The target was a NUDIX hydrolase from Alphaproteobacteria.

Target sequence: MKKQKRRRQVAALPYWIDPHGELKLLLVTSRDTGRWVLPKGWPMKGRRLYEAAKIEAFEEAGIDGKIGKKAVGEYDYDKDGEVPCRVRVYPLSVAGLRDEWPEMDERQRQWHCPGVAADLVDERDLKALLRSTPAILDLSVDRRT

Starting antibody Fv, with its heavy and light chains each numbered sequentially: VH: QVQLQESGPGLVKPSETLSLTCTVSGFSDNFYFDHWVRQAPGKGLEWLGVISDSGKTKYNTPFTSRLTISVDTSKNQFSLKLSSVTAADTAVYYCARSNIDSIDHWGQGTLVTVSS VL: EIVLTQSPDFQSVTPKEKVTITCRASQSVYELLHWYQQKPDQSPKLLIKHVSILQSGIPSRFSGSGSGTDFTLTINSLEAEDAATYYCQQSDSAPTTFGQGTKLEIK

Backbone model:
Amino acid sequence: MKKQKRRRQVAALPYWIDPHGELKLLLVTSRDTGRWVLPKGWPMKGRRLYEAAKIEAFEEAGIDGKIGKKAVGEYDYDKDGEVPCRVRVYPLSVAGLRDEWPEMDERQRQWHCPGVAADLVDERDLKALLRSTPAILDLSVDRRT
Amino acid sequence: QVQLQESGPGLVKPSETLSLTCTVSGFSDNFYFDHWVRQAPGKGLEWLGVISDSGKTKYNTPFTSRLTISVDTSKNQFSLKLSSVTAADTAVYYCARSNIDSIDHWGQGTLVTVSS
Amino acid sequence: EIVLTQSPDFQSVTPKEKVTITCRASQSVYELLHWYQQKPDQSPKLLIKHVSILQSGIPSRFSGSGSGTDFTLTINSLEAEDAATYYCQQSDSAPTTFGQGTKLEIK
Repeated sequence: MKKQKRRRQVAALPYWIDPHGELKLLLVTSRDTGRWVLPKGWPMKGRRLYEAAKIEAFEEAGIDGKIGKKAVGEYDYDKDGEVPCRVRVYPLSVAGLRDEWPEMDERQRQWHCPGVAADLVDERDLKALLRSTPAILDLSVDRRT
Repeated sequence: QVQLQESGPGLVKPSETLSLTCTVSGFSDNFYFDHWVRQAPGKGLEWLGVISDSGKTKYNTPFTSRLTISVDTSKNQFSLKLSSVTAADTAVYYCARSNIDSIDHWGQGTLVTVSS
Repeated sequence: EIVLTQSPDFQSVTPKEKVTITCRASQSVYELLHWYQQKPDQSPKLLIKHVSILQSGIPSRFSGSGSGTDFTLTINSLEAEDAATYYCQQSDSAPTTFGQGTKLEIK
């Protein structure tokens, strides 16, 4: 056991193209530290990873939308400073936000352009993923070009 | 483990089309982009372009009129065509794969010489 | 197009010594800066992504630092096998570009 295996988590990258044509990404605050993160959680028994990511996005941020089945990236972090995790990120095209949702009293949610979203998060791989989202969407499947 | 292998003619006459294929083996469960990068003898690395598995491309500006990159997902291949070549196109050509933006898998490279 | 300028172009170095290679970008590339090693007659190999994230299998003597326009690759105790050409690459803006390379040789 030279390297500790990283435990698998899943996240949604919620995005929306506003009426002016500008790309926005949705972040939430973590319950533990209040830092800005993507909606994320553990894999769920009997569900695909992208399904679990969609469920976490609803529970944590009140998001309704369409989750992509192909991951757009991964990043590592240490949960609580102790538990090494690897987070697989799935794109979520936001169709709407609920005014009431399961974790609304525990978390804030905010829209940001990709550059600002990248500045708000801690992990370098996540910063790079968020900043690269315009290029990723431009080159990937024709869902949200 | 993902592996990339270039194939194609090593010698191309001036004014003709350089054509290469990259065959990809192994499994990737992450998002990726496929690239062509070249290196003239004794020179640095030059990015040519990128393609996604949906076939969308971006090309380096000097090559937009001469370069075509295409993908055949049924064969796990992507290809390069560079038209109207000159001696300046003599280089080692690499196919490569990025995990989004950093290029973490490289083929072994194939030398293509443009000569009469 | 973003120009990456490396320094030095060439360096002859004694084993065990610290080596520093710099990469300067013509505009901010944020964290989207990567380092590659290329040994003679070999393909490039990713050493470090996103400024400072060391890739699996790369010795811990390699490290990266910097921000914005100024970046550094450091080899803290040079080994003979580190003789190679090193390239920085930015992925912030298309076209992605490489630095001109820095060749390290062992004295």

All structures were computed rather than measured, so read every binding effect as a prediction.

## Candidate 1: heavy 30, light 30

With heavy N30→S and light Y30→F, binding was expected to increase over the starting design. Heavy N30 had hydrogen-bonded to target R88; the smaller serine rested against target A71, and the backbone of heavy D29 switched its hydrogen bond from R88 to A71. Light F30 still lay against target R131 without the hydroxyl. Neither replacement could be credited alone, and both entered the baseline, the best design so far.

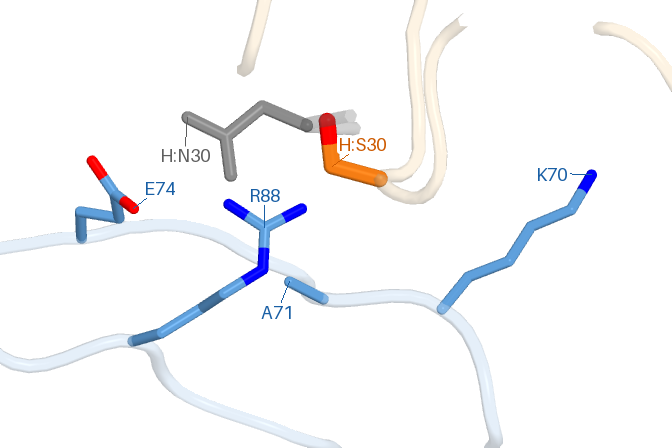
Heavy N30→S near target A71 and R88, with the old side chain gray, the new one orange and target residues blue. The close-ups each come from a single predicted structure, whose polar contacts are dashed; the description keeps to bonds found in a majority of the models.

## Candidate 2: heavy 31

Carrying heavy F31→I, the antibody was predicted to bind more readily. Phenylalanine had touched target K70, V72 and S140. Isoleucine kept only the V72 contact and the backbone hydrogen bond to target A71, suggesting that a compact hydrophobic fit mattered more than reach. It joined the baseline.

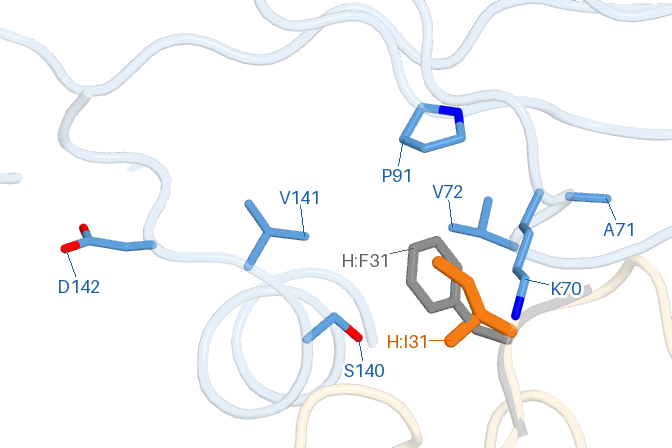
Heavy F31→I near target K70, A71, V72 and S140.

## Candidate 3: heavy 33, light 30

Heavy F33→L with light F30→Y was a predicted impairment. Heavy F33 had spanned target I136 and L139, whereas leucine reached only L139. Either ring at light 30 met target R131, so poorer coverage of the hydrophobic pair seemed the likelier cause. The baseline stood.

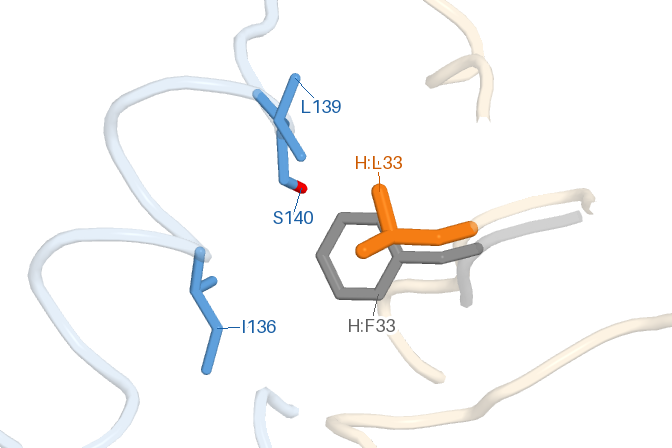
Heavy F33→L beside target I136 and L139.

## Candidate 4: heavy 101, light 30

Heavy D101→N with light F30→M amounted to a large downgrade in modelled binding. Heavy D101 had only grazed target S132, and asparagine formed a hydrogen bond to it. Methionine still touched target R131, though it lacked a flat ring to lay against arginine. The contacts did not explain so large a loss, and both replacements were dropped.

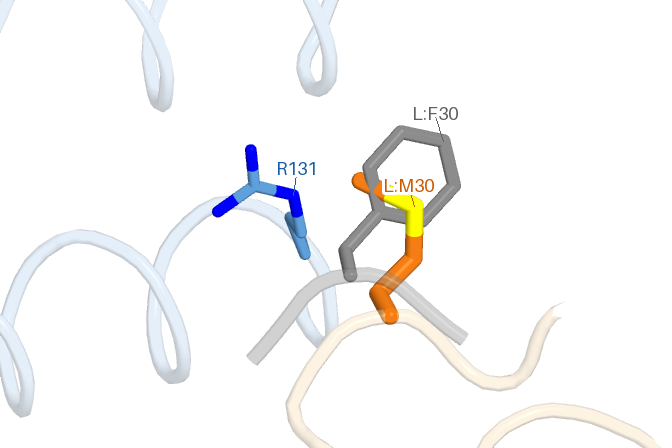
Light F30→M beside target R131.

## Candidate 5: light 53

Once light I53→N was made, the computed interaction strengthened. Isoleucine had pressed a nonpolar side chain against target D125, while asparagine hydrogen-bonded to it. An amide probably made a better neighbour for that carboxylate. Although light H50 lost contact with target R124, the replacement entered the baseline.

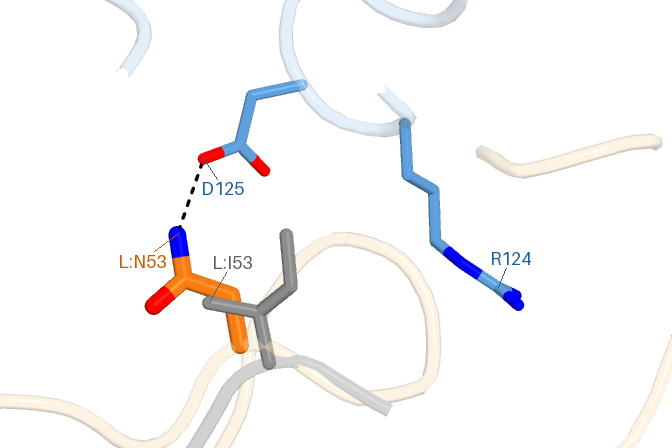
Light I53→N near target R124 and D125.

## Candidate 6: heavy 29, light 31

With heavy D29→K and light E31→Y, binding was expected to fall far below the baseline. Heavy D29 had formed a salt bridge with target R88 and backbone hydrogen bonds to A71 and R88; lysine lost these and set a positive charge beside the arginine. Light E31 had paired with target R131 and touched R124, K127 and A128, but tyrosine met only R124. Either disruption of charge pairing could have hurt, and neither replacement was kept.

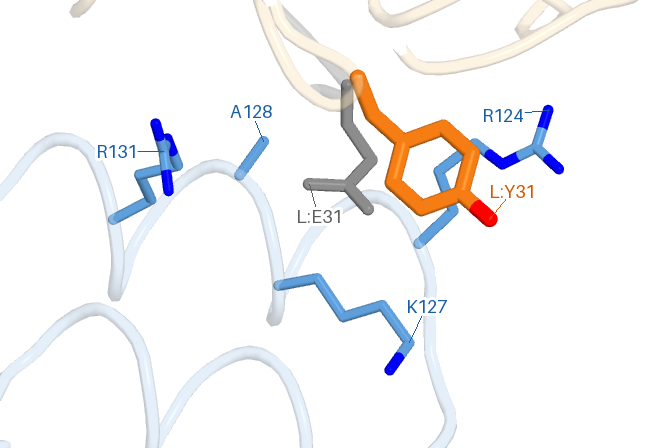
Light E31→Y among target R124, K127, A128 and R131.

## Candidate 7: light 30

Carrying light F30→Y alone, the antibody was predicted to bind about as before, so the baseline kept phenylalanine. Both rings lay against target R131. The hydroxyl's apparent unimportance pointed to the heavy-chain replacements as the likelier drivers in candidates 1 and 3.

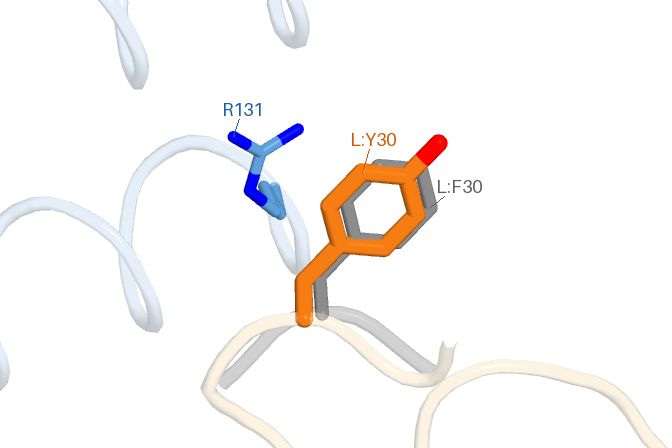
Light F30→Y beside target R131.

## Candidate 8: heavy 29 and 52

Heavy D29→N with heavy S52→G was a predicted wash, leaving the baseline unchanged. Asparagine kept the backbone bond to target A71 but let go of R88. Glycine gave up serine's hydrogen bond to the target L139 backbone, while the backbones of heavy D53 and S54 bonded there instead, perhaps offsetting the losses. The R88 salt bridge thus appeared dispensable here, as did that between heavy D53 and target K70, which also vanished.

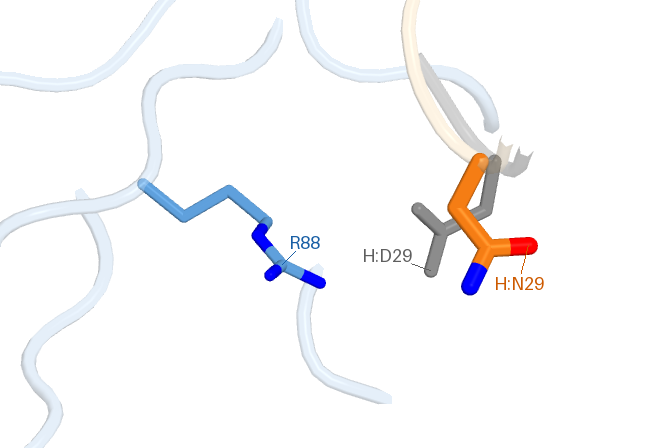
Heavy D29→N beside target R88.

## Candidate 9: heavy 99

Heavy N99→T amounted to a neutral replacement for modelled binding. Neither residue touched the target consistently, which probably explained the tolerance, although neighbouring heavy I100 traded target V72 for L129. The baseline retained asparagine.

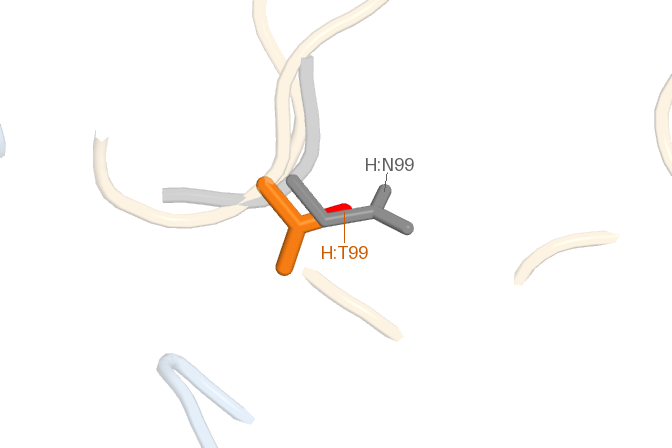
Heavy N99→T, with no target residue near enough to draw.

## Candidate 10: heavy 33 and 101

Once heavy F33→Y and heavy D101→Y were made, the computed interaction was severely undermined. Heavy Y33 exchanged hydrophobic contact with target I136 and L139 for hydrogen bonds to the backbone of A135 and I136. Heavy D101 had brushed target A128 and S132, while tyrosine found no stable partner. The new bonds may have been poor payment for the lost packing, but the two effects could not be separated. Both replacements were discarded.

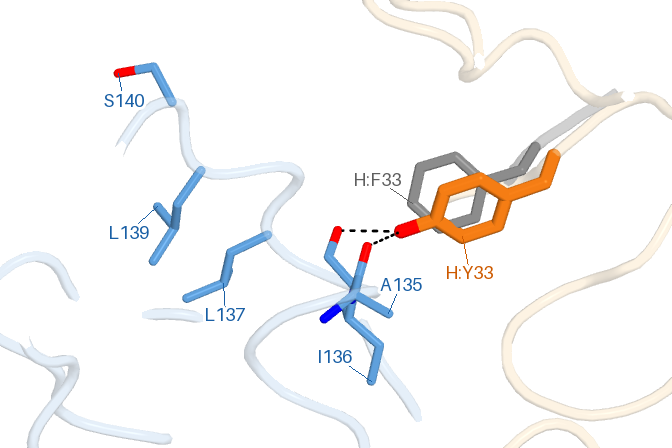
Heavy F33→Y near target A135, I136 and L139.

## Candidate 11: heavy 32, light 52

With heavy Y32→V and light S52→R, binding was expected to decrease sharply. Light S52 had hydrogen-bonded to target R124; arginine brought its own positive charge against that residue, plausibly repelling it. Heavy Y32 had scarcely reached target K70 and valine made no lasting contact, but nearby heavy I31 slipped off target V72, so either site might have contributed. The baseline held.

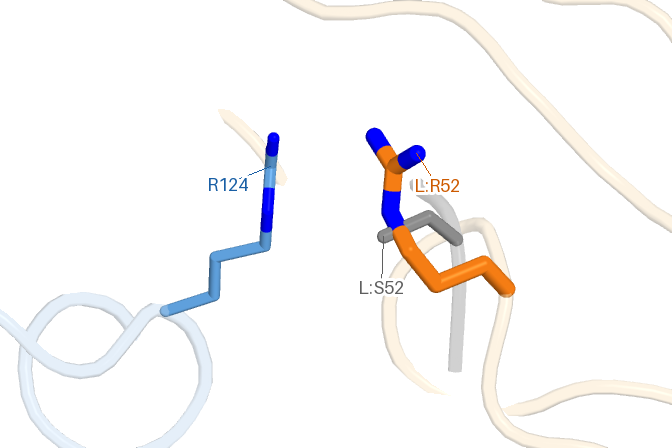
Light S52→R beside target R124.

## Candidate 12: light 30 and 32

Carrying light F30→D and light L32→I, the antibody was predicted to bind far less readily. Light F30 had rested on target R131, and light L32 on target A128. The new complex could not be modelled with confidence, so no contacts could explain the loss or show whether aspartate paired with R131. Neither replacement was retained.

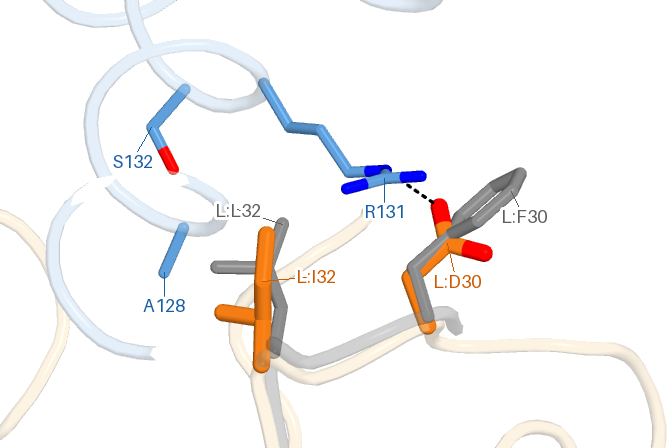
Light F30→D and L32→I with target A128, R131 and S132.

## Candidate 13: heavy 33

Heavy F33→T was a large predicted impairment and was set aside. Like leucine, threonine kept target L139 but lost I136, and heavy I31 also lost target V72. This lone replacement supported the inference that the patch needed a large nonpolar side chain.

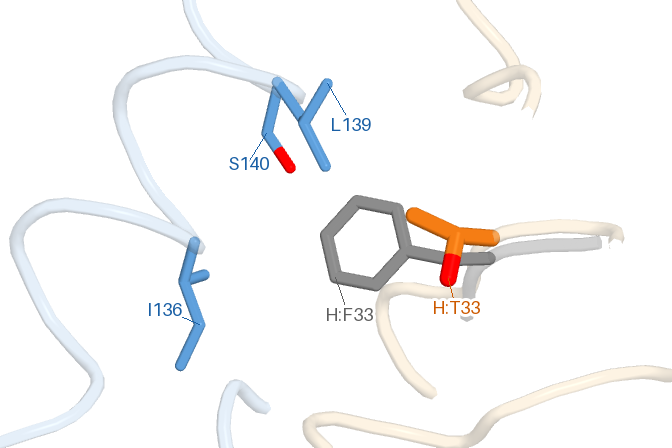
Heavy F33→T beside target I136 and L139.

## Candidate 14: heavy 31

Heavy I31→Y amounted to a downgrade in modelled binding. Tyrosine kept the backbone bond to target A71 and the V72 contact, and added K70, P91 and S140. As with phenylalanine, a ring touched more yet fared worse, perhaps because its bulk fitted awkwardly. Isoleucine stayed.

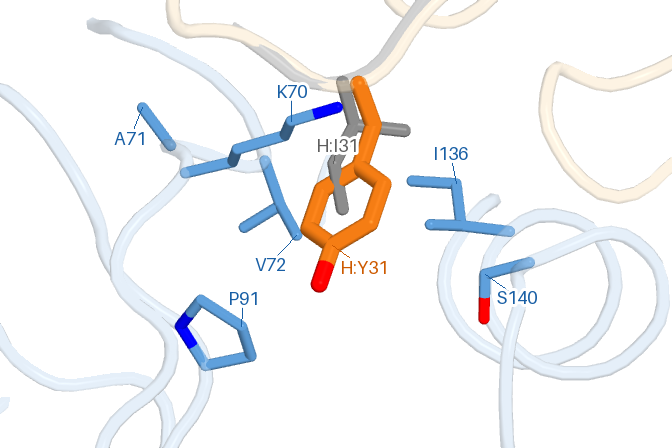
Heavy I31→Y among target K70, V72, P91 and S140.

## The resulting design

Candidate 5 was the best overall, combining heavy N30→S and F31→I with light Y30→F and I53→N. It was predicted to bind far better than the starting design, with a confidently modelled interface.

Final sequence: VH: QVQLQESGPGLVKPSETLSLTCTVSGFSDSIYFDHWVRQAPGKGLEWLGVISDSGKTKYNTPFTSRLTISVDTSKNQFSLKLSSVTAADTAVYYCARSNIDSIDHWGQGTLVTVSS VL: EIVLTQSPDFQSVTPKEKVTITCRASQSVFELLHWYQQKPDQSPKLLIKHVSNLQSGIPSRFSGSGSGTDFTLTINSLEAEDAATYYCQQSDSAPTTFGQGTKLEIK

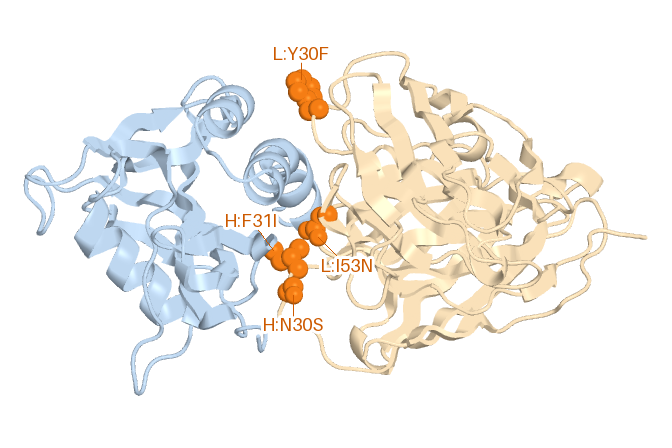
The final complex, with the target pale blue, the antibody pale orange and the replaced side chains as orange spheres.

On the heavy chain, the predictions favored hydrophobic side chains of particular shapes: phenylalanine at 33 across target I136 and L139, and isoleucine at 31 against V72. Heavy D29 and S30 both engaged target R88 in the final model, although the charge at 29 seemed negotiable.

On the light chain, they favored an aromatic ring at 30 and glutamate at 31 beside target R131, leucine at 32 against A128, and small polar residues at 52 and 53 to hydrogen-bond with target R124 and D125. Support for light 30, 31, 32 and 52 rested on paired replacements and was less certain.

The predictions argued against shrinking heavy 33 or placing a ring at heavy 31 and, more tentatively, against a hydroxyl on heavy 33 or positive charges facing target R88 and R124.